Reading the interface of a minibinder for YtrA

The binder covers a mostly helical patch of YtrA, an HTH-type transcriptional repressor from Bacillota. Nonpolar side chains form a strip along this surface, with arginines and other polar residues around it.

The target sequence is: MEPIQVAGITFRLDPGKPLYEQIVDQVQGALARGDVNLNERLPSVRELAQLLKVNPNTVMRAYQDLERGGLLMTYRGQGTFTTDKPEPVERLKQDLACRAIAQLVTEMRRLGFSREQALTLFEEVKWS

The starting design, a minibinder of 64 residues, is: VDLSKLTDTELFFQMLFELSEVAGNERKMRRTMRAFRKEYRRRGQEEMYQHTKKAFLAVYRANQ

This is the structural model for those sequences.
Amino acid sequence: MEPIQVAGITFRLDPGKPLYEQIVDQVQGALARGDVNLNERLPSVRELAQLLKVNPNTVMRAYQDLERGGLLMTYRGQGTFTTDKPEPVERLKQDLACRAIAQLVTEMRRLGFSREQALTLFEEVKWS
Amino acid sequence: VDLSKLTDTELFFQMLFELSEVAGNERKMRRTMRAFRKEYRRRGQEEMYQHTKKAFLAVYRANQ
């Protein structure tokens, strides 16, 4: 599926999976990476739904979820913006990092690694 | 395991390993979460407990 770029965010949707979750995840990823600025205007629910060719209710649910997380702010008559505060984005980055490590732990347990063995390998990883 | 003797990194990994071990048993999961929350609060690290708990639950639910 061809990706769609909107406001510096790349959307790549798989119709075989829940669309609203994918929209949330991809906006969150863009904020965490710094691909979209703080206090940046996003398309309206209707505009984004047209661009992505998805039901407006799907985008509305995604925007509501992002607002509950403090990542988006909607101003009546002005539109929807990314947060102007860095703290929600820093919390998001910590959540995403912890989730990646939790997935790592799950896989290492499947491979038969103990906690001590897993920590040893993690500390020895070259990051460059 | 005496949680008070673990480094912060060891505590984080220990929580994930213990929760993974009892995954699927809600009573044991809650008991484990309470024990780790107590130790994280003793260290003044309630926020890290919440991040770790959220991370485990997200992975657990995705694997169901």

Binder helix 1 lays F12, F13, L16 and F17 against a stretch that includes target C98, I101, V105 and L119, while helix 3 meets the target from R91 to Q103. All structures and outcomes here come from computation, and none has been checked by experiment. Each variant is made from the best design so far, called the parent, and compared with it.

Problem. Binder E10, on helix 1, only grazes target R115 and L119. What does reversing its charge with E10K do?

Solution. The variant comes out behind in the prediction. It has no reliable pose from which to read contacts, but a positive lysine may be less welcome than glutamate beside target R115.

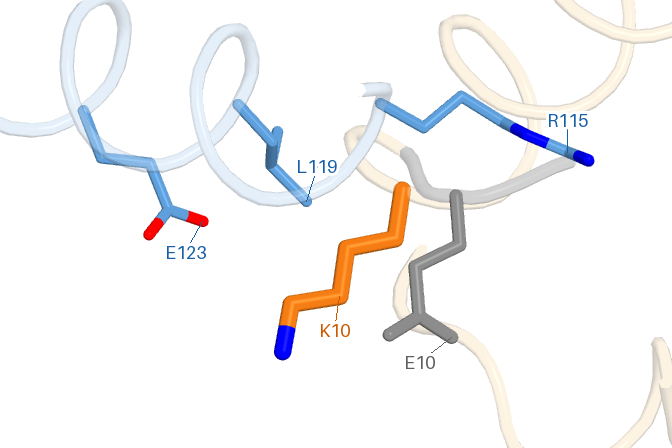
E10K near target R115, L119 and E123, with the old side chain in gray, the new one in orange and target residues in blue. In every panel, a dashed line is a polar contact in that particular model; the discussion ignores those that don't recur across predictions.

Problem. Binder F13, on helix 1, rests against target I101, V105, R115, L119 and F122. How does F13E fare?

Solution. It is predicted to impair binding severely, and the binder cannot be placed with confidence. Although an arginine is nearby, the site is mainly nonpolar, so glutamate probably gives up the ring's packing and buries a charge that prefers water.

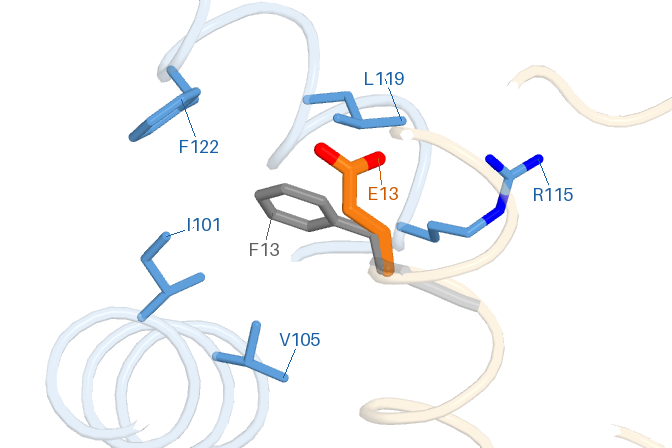
F13E laid onto the parent's pose, among target I101, V105, R115, L119 and F122.

Problem. On helix 3, binder A55 lies against target C98 and R99. What follows from A55R?

Solution. This variant falls far behind in the prediction, with no dependable pose. A long, positive side chain likely has too little room where a methyl group fits, and target R99 may also repel it.

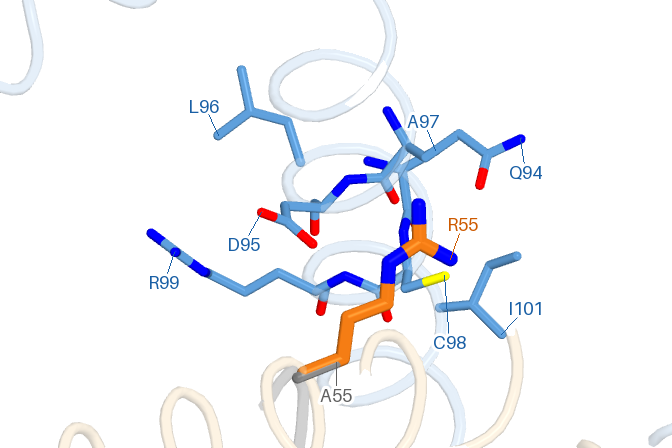
A55R superimposed on the parent's pose, with target residues including D95, C98 and R99.

Problem. F13W puts a larger aromatic ring where binder F13 meets target I101, V105, R115, L119 and F122. How does it compare?

Solution. Tryptophan is predicted to impair binding, though less than glutamate does. Its placement is uncertain, but the result suggests that this site selects for shape as well as nonpolar character.

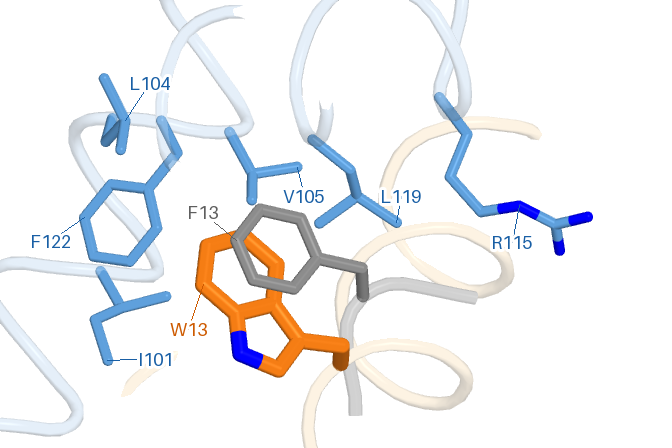
F13W with target I101, L104, V105, R115, L119 and F122.

Problem. Binder E47, on helix 3, makes only glancing contact with target R91. What is the effect of E47P?

Solution. The prediction puts it behind the parent and yields no trustworthy pose. Proline lacks the backbone NH used in helical hydrogen bonds and may disturb helix 3. Losing a negative charge near target R91 could also contribute.

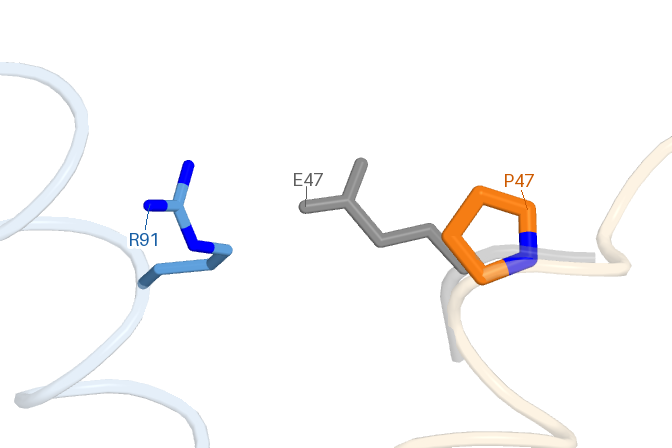
E47P beside target R91.

Problem. On helix 3, binder K54 forms a salt bridge with target D95, and binder A58 touches target R99. What happens when K54I and A58L are made together?

Solution. The pair is predicted to impair binding greatly, and the arrangement of the complex is unresolved. Isoleucine cannot keep the salt bridge, and both new side chains plausibly suit their charged neighbors poorly, but their separate effects are unknown.

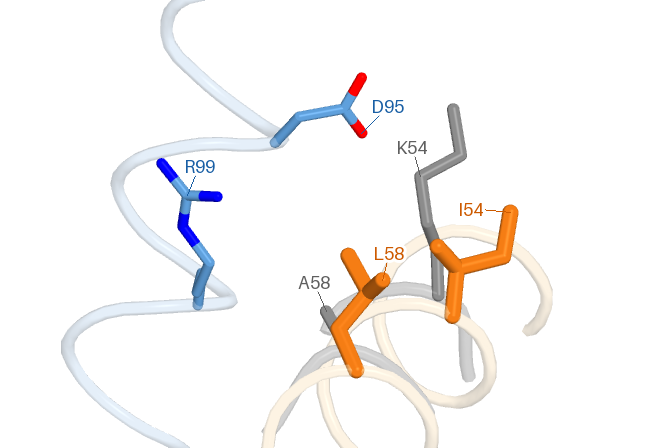
K54I and A58L with target D95 and R99.

Problem. Binder T52, on helix 3, has no consistent contact with the target. Does T52V, which swaps a hydroxyl for a methyl, matter?

Solution. It comes out ahead in the prediction and becomes the parent. V52 only brushes target C98, which hardly explains the gain. A fully nonpolar side chain may settle better within the binder.

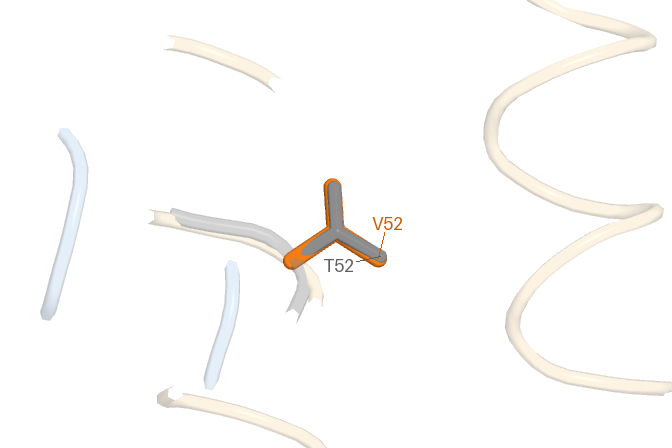
T52V, with no target residue close enough to be drawn.

Problem. Binder S20, on helix 1, leans on target R109 and shares a backbone hydrogen bond with it. What does S20D change?

Solution. It is predicted to improve binding greatly and joins T52V in the parent. D20 keeps the earlier contacts, adds a salt bridge with target R109, and both touches and hydrogen-bonds to target T106. A short carboxylate seems well placed to serve the arginine and the threonine at once.

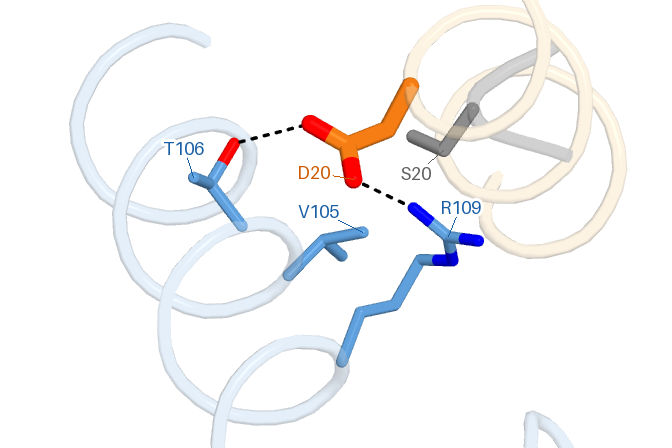
S20D with target V105, T106 and R109.

Problem. Binder D20 now engages target T106 and R109. How does D20N, similar in shape but neutral, perform?

Solution. Asparagine comes out behind in the prediction, so aspartate stays. N20 still hydrogen-bonds to target T106 and touches R109, but the salt bridge and backbone hydrogen bond are gone. This points to charge as an important part of aspartate's advantage.

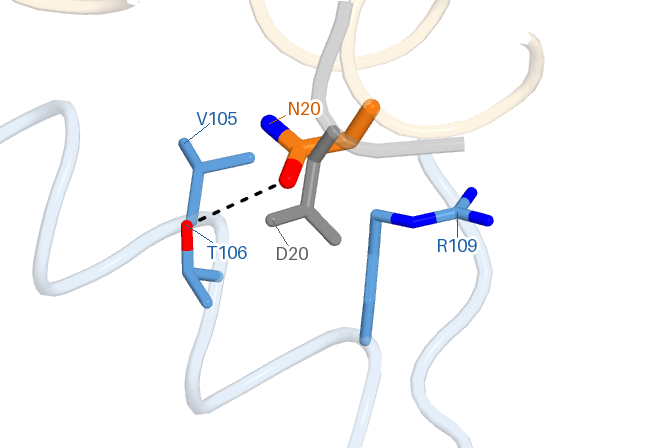
D20N alongside target V105, T106 and R109.

Problem. Binder A58 sits against target R99. What does A58E bring?

Solution. Predicted binding is essentially unchanged, and the parent keeps alanine. E58 does form a salt bridge with target R99. The cost of restraining a flexible side chain and displacing its water may cancel the benefit.

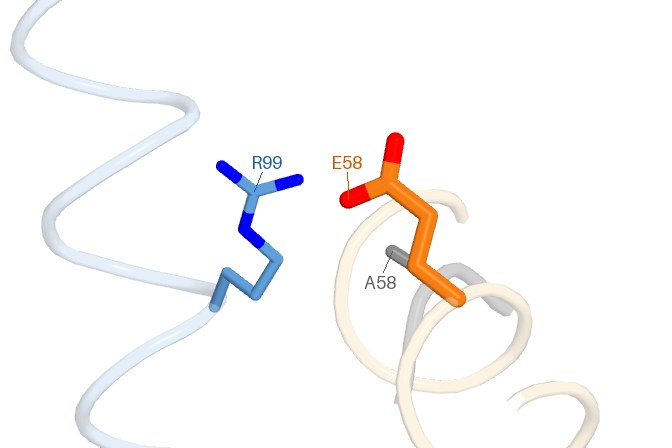
A58E next to target R99.

Problem. Binder V59, on helix 3, contacts target A102 and Q103. Where does the polar substitution V59N land?

Solution. It finishes about level in the prediction and is not carried forward. N59 keeps both neighbors and adds hydrogen bonds to target T106 and the backbone of A102. These may merely repay the bonds that the amide gives up with water.

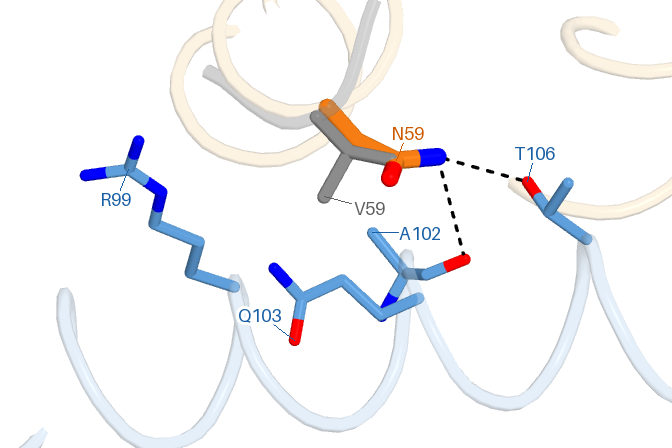
V59N with target R99, A102, Q103 and T106.

Problem. Binder A55 touches target C98 and R99, and binder A58 also meets R99. What comes of combining A55G with A58D?

Solution. The pair comes out ahead in the prediction, and both substitutions enter the parent. G55 only skims target C98, R99 and A102, while D58 lies against R99 and forms a salt bridge with it. Binder K54 loses its salt bridge with target D95 and sits near the like charge of R99. Glycine may let the helix settle so that the short aspartate pairs well, but neither substitution can be credited alone.

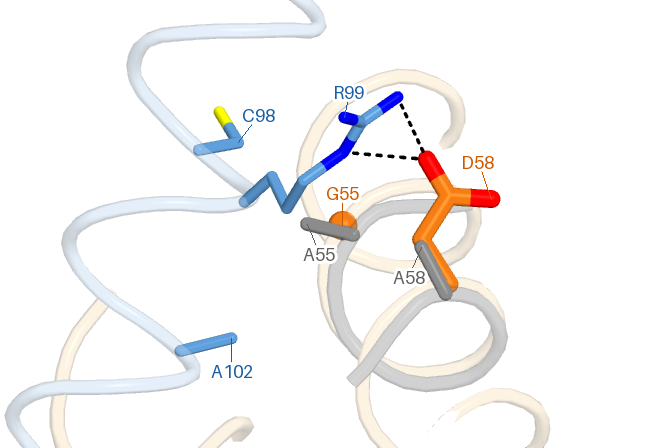
A55G and A58D with target C98, R99 and A102.

Problem. Binder E10 lightly touches target R115 and L119, while binder K54 rests on target D95, close to R99. How do E10W and K54N fare together?

Solution. The prediction places this variant far behind the parent. W10 packs against target L119 and E123 and hydrogen-bonds to E123, but N54 scarcely reaches D95. Binder F13 also loses contact with target R115, and binder F17 with target S114. The bulky ring may shift helix 1, or the shorter side chain may loosen helix 3, and the pair cannot distinguish these causes.

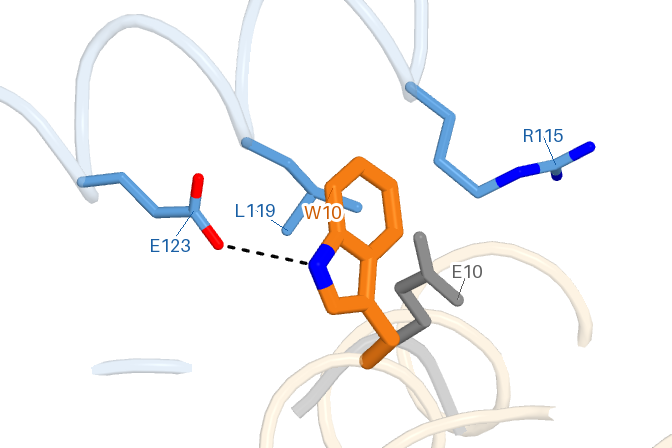
E10W with target R115, L119 and E123.

Problem. F13Y adds a hydroxyl to the binder ring that meets target I101, V105, R115, L119 and F122. What is the result?

Solution. Tyrosine is predicted to impair binding sharply. Y13 retains target I101 and L119 but loses V105, R115 and F122. The hydroxyl probably fits poorly in this snug, nonpolar site and displaces the ring, in keeping with the results for glutamate and tryptophan.

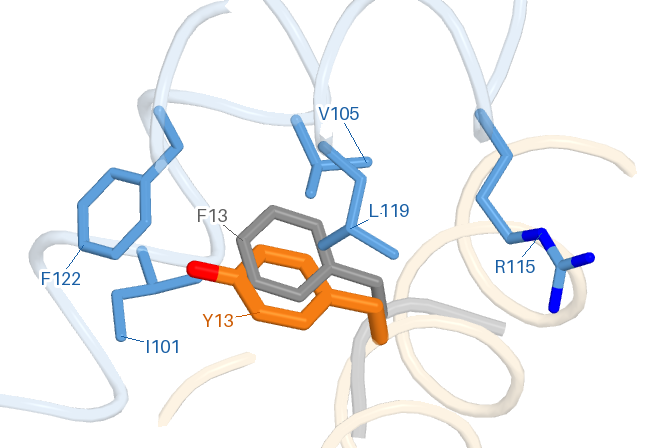
F13Y among target I101, V105, R115, L119 and F122.

Problem. Binder F12, on helix 1, covers target C98 and I101. Binder H51, on helix 3, touches target R91 and Q94 and hydrogen-bonds to D95. What do F12W and H51Q do together?

Solution. They come out behind in the prediction. W12 keeps the same partners, whereas Q51 trades the histidine's contacts for target C98. Binder F13 gains target A118, but binder D20 no longer packs against T106, nor binder E21 against R109. The lost histidine contacts are one plausible cause and a shift around the larger ring is another.

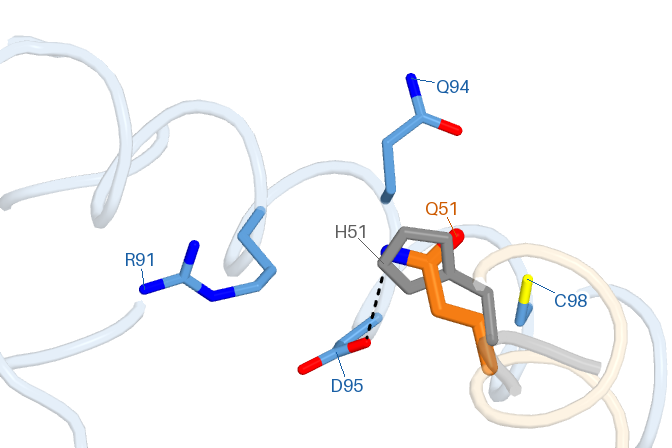
H51Q with target R91, Q94, D95 and C98.

Problem. Binder M48, on helix 3, is in faint contact with target Q94 and C98. How does M48H compare?

Solution. It makes no appreciable difference in the prediction, so the parent stands. H48 just reaches target C98, and binder H51 gains contact with that residue too. The position seems too peripheral for this exchange to count.

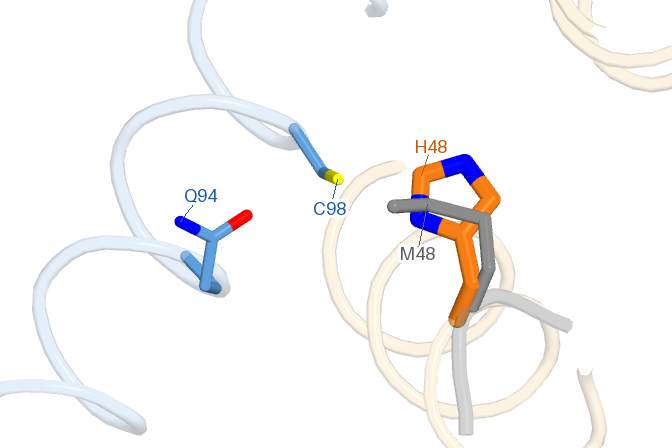
M48H near target Q94 and C98.

The best design overall carries S20D, T52V, A55G and A58D. It comes out far ahead of the start in the prediction, and its interface is modelled with confidence.

Its sequence is: VDLSKLTDTELFFQMLFELDEVAGNERKMRRTMRAFRKEYRRRGQEEMYQHVKKGFLDVYRANQ

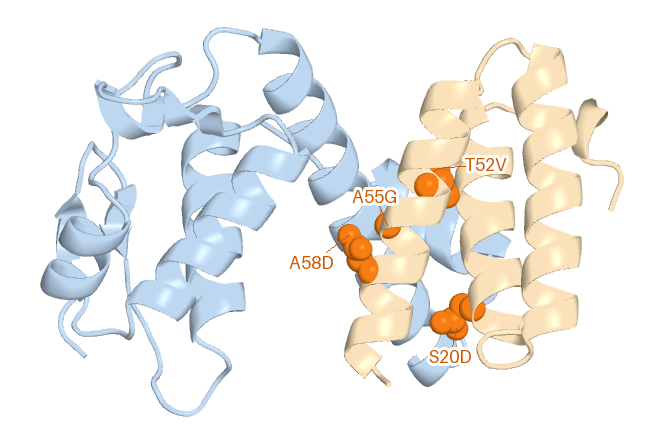
The whole final complex, with the target in pale blue, the binder in pale orange and side chains that differ from the start as orange spheres.

Against this target, the predictions favor a nonpolar face on helix 1, with binder F12, F13, L16 and F17 covering the strip around target I101 and V105, and binder Q14 hydrogen-bonding to target R115. Position 13 prefers phenylalanine to every replacement tried. Position 20 favors aspartate, which pairs with target R109 and T106 and gives the largest predicted gain.

On helix 3, the favored arrangement has binder H51 and K54 against target D95, valine at 52, and glycine at 55 together with aspartate at 58, which faces target R99. Position 59 accepts valine or asparagine, and position 48 methionine or histidine. The predictions argue against charge, a hydroxyl or extra bulk at 13, lysine at 10, arginine at 55 and proline at 47. They also counsel against pursuing new contacts at the edge of the interface at the expense of the central phenylalanines' packing.